# Tuning a helical minibinder against a Mesorhizobium S1 motif protein

Target, an S1 motif domain-containing protein (possibly a single domain of it): MAWEIADINIGDEVAITVTVLKLLDDGRASVSIPSYGFPHSIPAPKKSKPGDELQLTGEVTRVDEENRKVTVKAGGLITVDADTIIDWTPVRRKKMSLRDEAD

Starting binder, 81 residues: SPADAEAVRRMEPVLKELQQLLKEGIAESDVEESLDNPLFVTKQIHGDLTGGVTPKELLEILKNDDALQKFIDKMRKKAAQ

The target's site combined a loop carrying Y36, G37, F38 and P39 with strands presenting nonpolar L24 and L77, polar H40, S41 and T79, and charged D25, R62 and K73. The binder met it with helices 1 and 2.

All structures and binding effects here were computed, not measured. Swaps refer to binder residues, and each design was compared with the template, the best sequence up to that point.

## Helices 1 and 2 along the target's loop and strands

For the M11->R + E17->K variant, the predicted interface was far worse. M11 had packed against target F38 and P39, and E17 had hydrogen-bonded to target T79. No reliable pose emerged. Burying a charge and losing a hydrogen-bond acceptor could each have hurt, but the pair could not be separated.

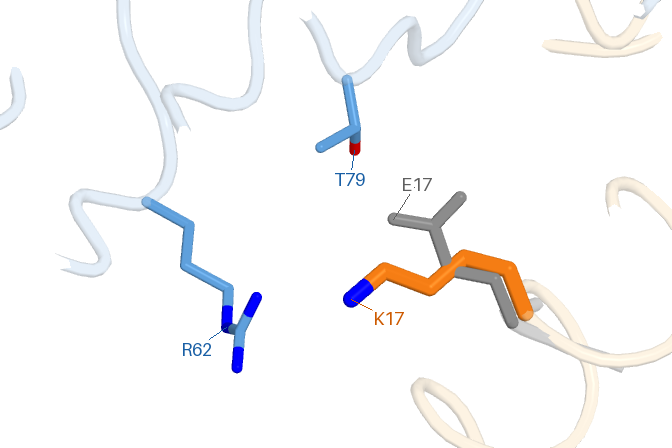
E17->K near target R62 and T79, overlaid on the earlier pose, with the old side chain gray, the new one orange and target residues blue. Only one of the repeated predictions is pictured each time, with dashes for its possible hydrogen bonds; the text counts only contacts that most of the models share.

The computed verdict on L15->T + D30->K was sharply reduced binding. L15 had rested on target F38, and D30 had formed a salt bridge with target K73. The variant could not be placed with confidence. Threonine offers less nonpolar surface, and lysine would face a like charge, so either was a plausible cause.

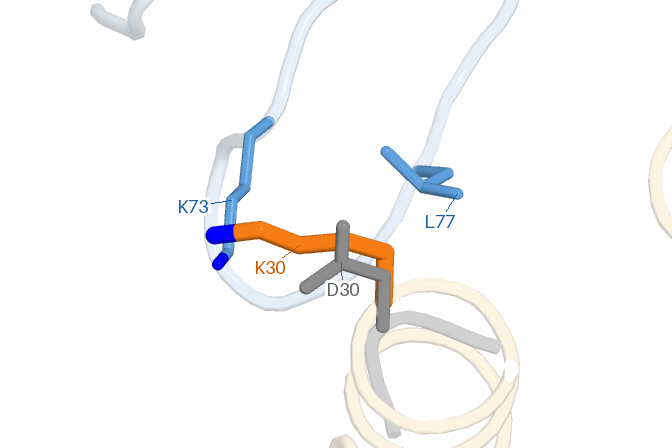
D30->K overlaid on the earlier pose, with target K73 and L77.

The M11->Y variant was predicted to keep roughly the template's strength. Tyrosine lay against target F38 and P39 just as methionine had, suggesting room for a ring but no reward for it. M11 stayed.

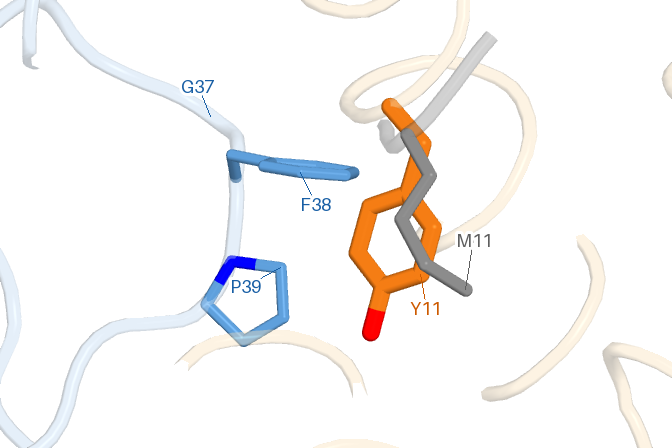
M11->Y beside target G37, F38 and P39.

M11->L + S34->E came out as a large predicted setback, with no dependable pose. Leucine kept position 11 nonpolar, though with a different shape. S34 had sat against target G76 and L77, where a longer, charged glutamate might not fit, but it was never tested alone.

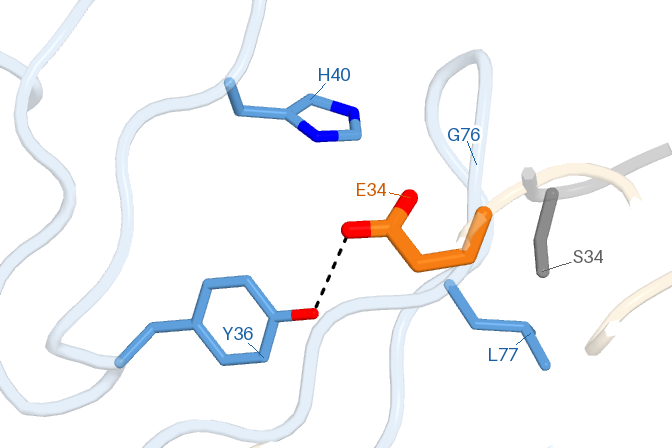
S34->E with target Y36, H40, G76 and L77.

## The start of helix 1 and the far side of the site

With A5->E, the interface was predicted to bind better. Neither residue made steady contact with the target. Elsewhere, R10 picked up target F38, L18 reached target L77, and S34 hydrogen-bonded to that leucine's backbone, while M11, L15 and P38 lost some packing on the target loop. Glutamate near a helix's N-terminus can stabilize it, so the benefit may have been indirect. This became the template.

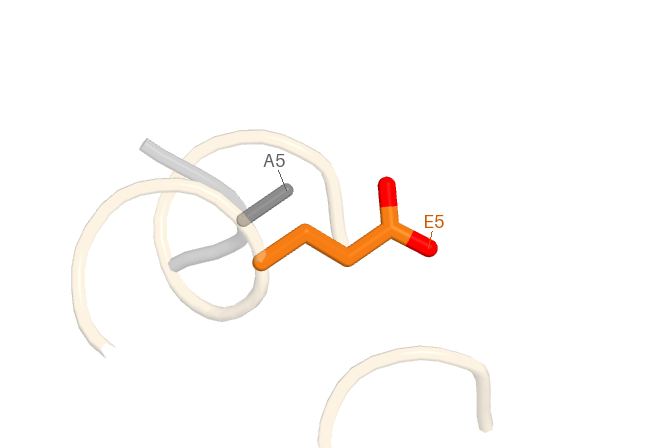
A5->E, with no target residue close enough to draw.

The prediction for R10->E + E33->D was reduced binding. Position 10 moved from target F38 to G37, and the shorter aspartate in helix 2 lost E33's salt bridge to target K73. L18 also left target L77, and Q44 lost its hydrogen bond to the backbone of target D25. The cost could not be pinned on one swap.

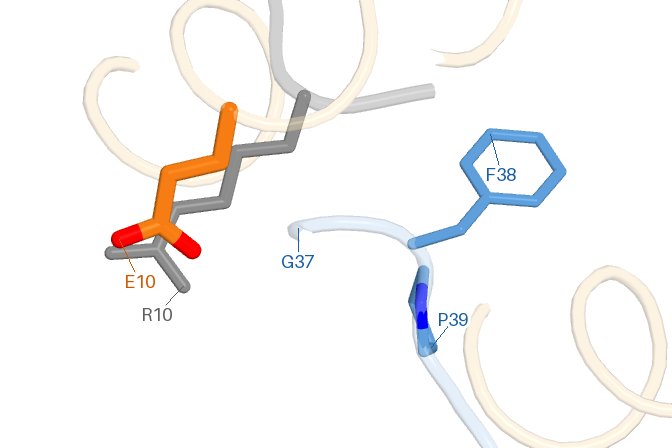
R10->E beside target G37, F38 and P39.

The A7->E variant lost modelled strength against the template. Alanine had only grazed target F38, and glutamate only grazed target P39. However, R10 and L18 lost their packing on target F38 and L77, and N37 its hydrogen bond to target H40. A charge beside the nonpolar loop may have disturbed the seating.

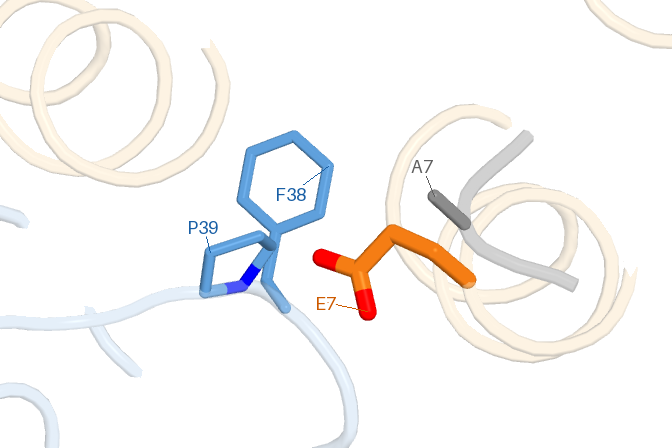
A7->E near target F38 and P39.

## The end of helix 2 and the connecting loop

Q44->V amounted to a major predicted setback. In helix 2, Q44 had packed against target L24 and D25 and hydrogen-bonded to D25, including its backbone. Valine is shorter and has no side-chain hydrogen-bonding groups, which may explain why no convincing pose was found.

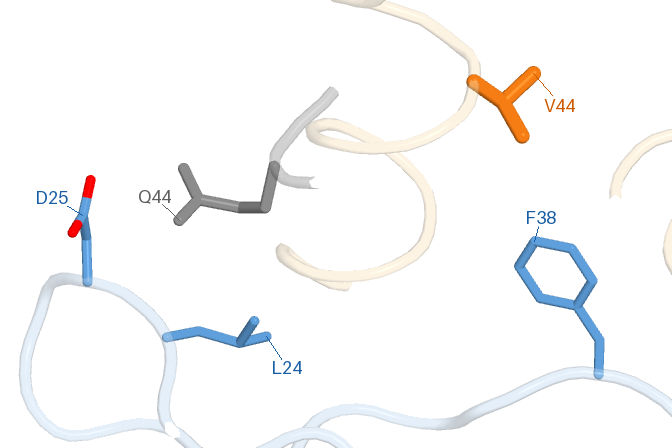
Q44->V overlaid on the earlier pose, with target L24, D25 and F38.

For I26->M, the computed interface bound about as well as before. From the loop between the helices, isoleucine had just brushed target T61 and L77. Methionine packed properly on L77, but that apparently added little, and the swap was not kept.

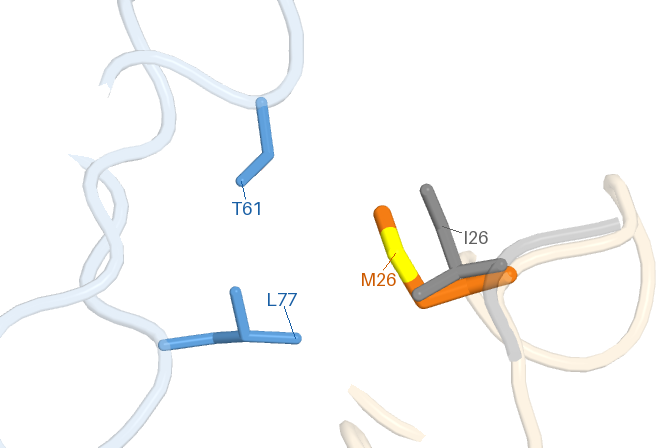
I26->M beside target T61 and L77.

The modelled verdict on Q44->K was much weaker binding. Lysine did form a salt bridge with target D25, but glutamine's hydrogen bonds and packing were gone and the pose shifted, taking R10, L18 and S34 off target F38, L77 and G76, respectively. Taken with the valine result, this suggested that the amide's particular geometry mattered more than an opposite charge.

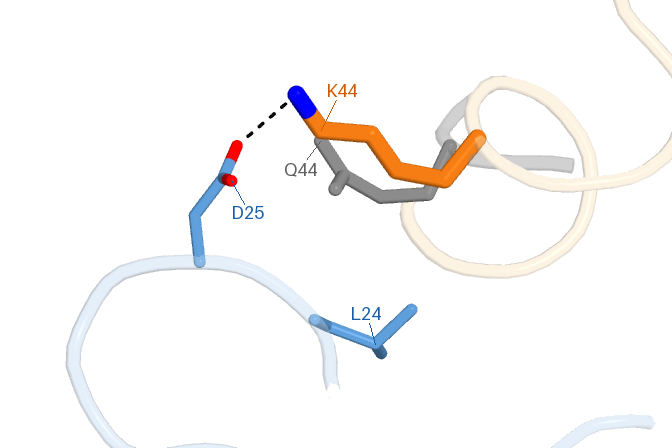
Q44->K beside target L24 and D25.

## The face of helix 2 and its neighbors

The F40->G variant was expected to bind more weakly than the template. The ring had covered target L24, R28 and S41. Glycine held no steady contact, and Q44 stopped packing on target D25. Lost surface could have contributed, as could glycine's tendency to loosen a helix.

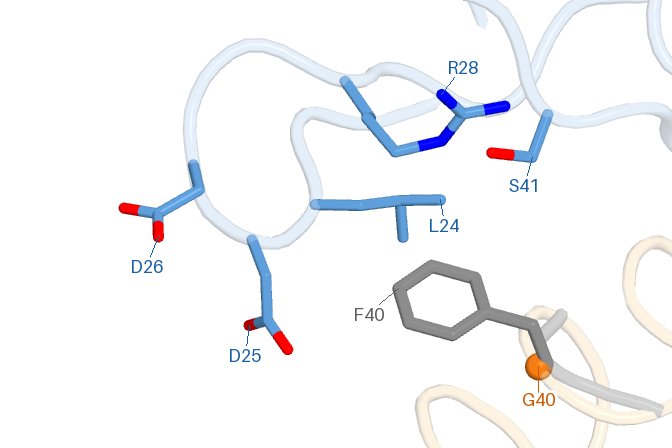
F40->G with target L24, D25, D26, R28 and S41.

A7->I + N37->S was a predicted step back. Isoleucine gained real packing on target F38. In the middle of helix 2, serine kept hydrogen bonds to target H40 and the S41 backbone, but lost asparagine's packing there and its bond to the target G75 backbone. That thinner network was a plausible cause, though neither swap was isolated.

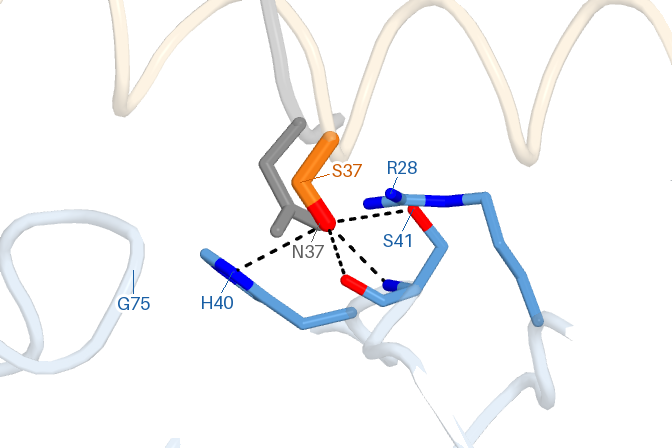
N37->S among target R28, H40, S41 and G75.

For E24->V + E33->R, the predicted interface was far poorer, and the pose was uncertain. E24, late in helix 1, had paired with target R62, and E33 with target K73. The swaps removed both acids and put a positive charge near that lysine, which together probably spoiled the electrostatic match.

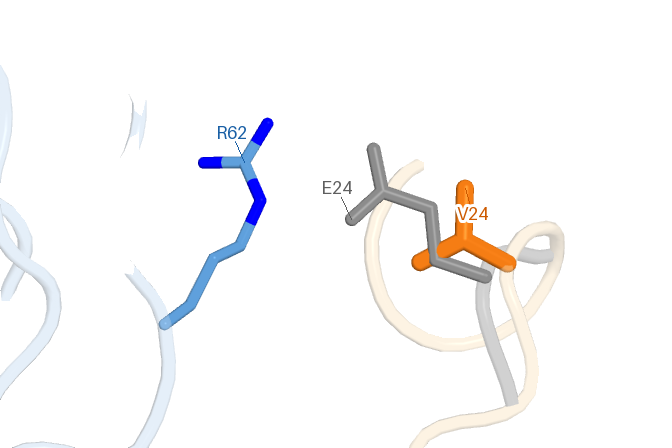
E24->V overlaid on the earlier pose, with target R62.

The call on D30->T + F40->N was essentially unchanged binding in the model. Threonine traded the salt bridge to target K73 for packing on target L77, while asparagine, like glycine, made no steady contact. Either threonine compensated for the missing ring, or glycine's earlier penalty owed much to helix flexibility. Neither swap was carried forward.

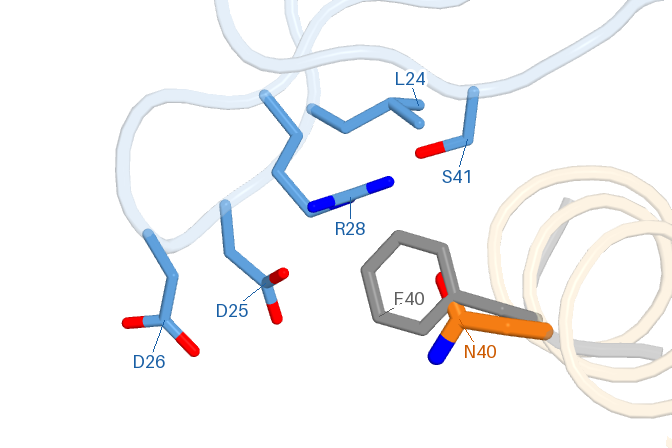
F40->N with target L24, D25, D26, R28 and S41.

The V41->L variant gave up predicted strength relative to the template. Valine had nestled against target F38, P39 and S41. Leucine, although larger, kept no steady contact, while F40 came off target L24 and R28, and S34 stopped packing on target L77. The spot seemed too tight for the extra length.

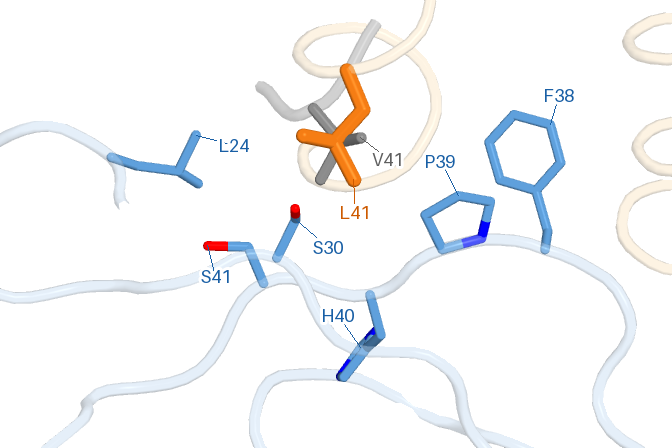
V41->L among target L24, S30, F38, P39, H40 and S41.

## Helix 2 and the connecting loop around target F38 and L77

P38->I + T42->M produced a large predicted improvement. Isoleucine kept proline's contact with target F38, and methionine, a helical turn along, packed on a ring that threonine had scarcely reached. D30 gained packing on target K73 and L77, while E33 exchanged its salt bridge for contact with target G75 and S34 lost packing on target L77. Fuller coverage of the ring and removal of a mid-helix proline could both have helped. The pair entered the template together.

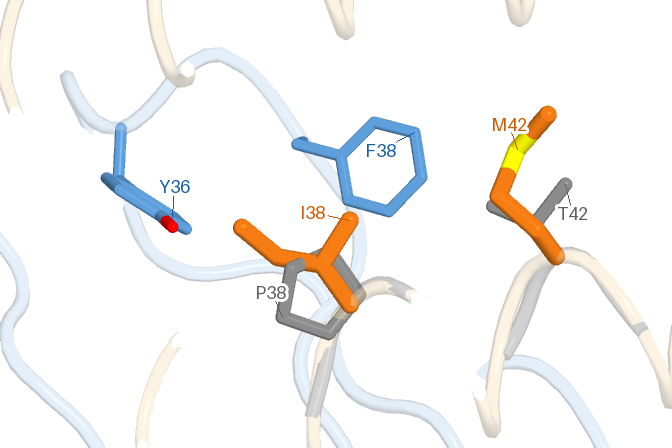
P38->I + T42->M beside target Y36 and F38.

With I26->M + I45->L, the interface was computed to bind better. Methionine now packed on target T61 as well as L77. Leucine, in helix 2, settled on target P39, whereas isoleucine had only skimmed target L24 and S30. S34 also regained its packing on target L77. I26->M had been neutral alone, but on an older template, so the credit could not go to I45->L by itself. Both were kept.

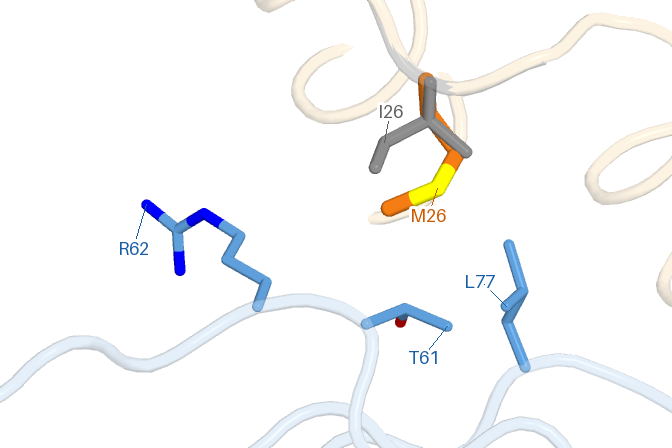
I26->M with target T61, R62 and L77.

## The whole interface

The best design carried A5->E + I26->M + P38->I + T42->M + I45->L. It had a confidently modelled interface and was predicted to bind far better than the start.

Final binder: SPADEEAVRRMEPVLKELQQLLKEGMAESDVEESLDNILFVMKQLHGDLTGGVTPKELLEILKNDDALQKFIDKMRKKAAQ

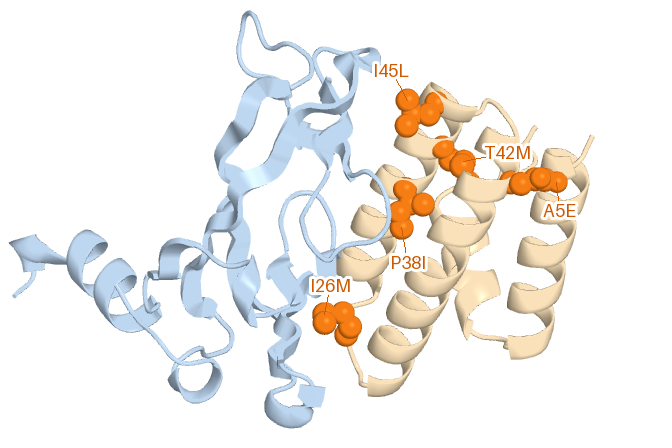
The final complex, with the target pale blue, the binder pale orange and side chains that differ from the start as orange spheres.

The predictions favored nonpolar coverage of two target patches. Around target F38 and P39, that meant binder M11 (tyrosine also served), I38, M42 and L45, with a compact valine at 41. Around target L77, it meant binder L18 and M26, with a small serine at 34. Glutamate at binder position 5 helped without a steady contact.

Among the binder's polar residues, the clearest predicted preference was glutamine at 44, facing target D25. Asparagine at 37 and glutamates at 17 and 24 also looked worth keeping, although they were only changed in pairs. The salt bridges to target K73 and the binder's F40 ring appeared more negotiable.

The models argued against valine or lysine at binder position 44, leucine at 41, glycine at 40 and glutamate at 7. More tentatively, they disfavored positive residues facing target K73 and new charges at binder positions 11 and 34.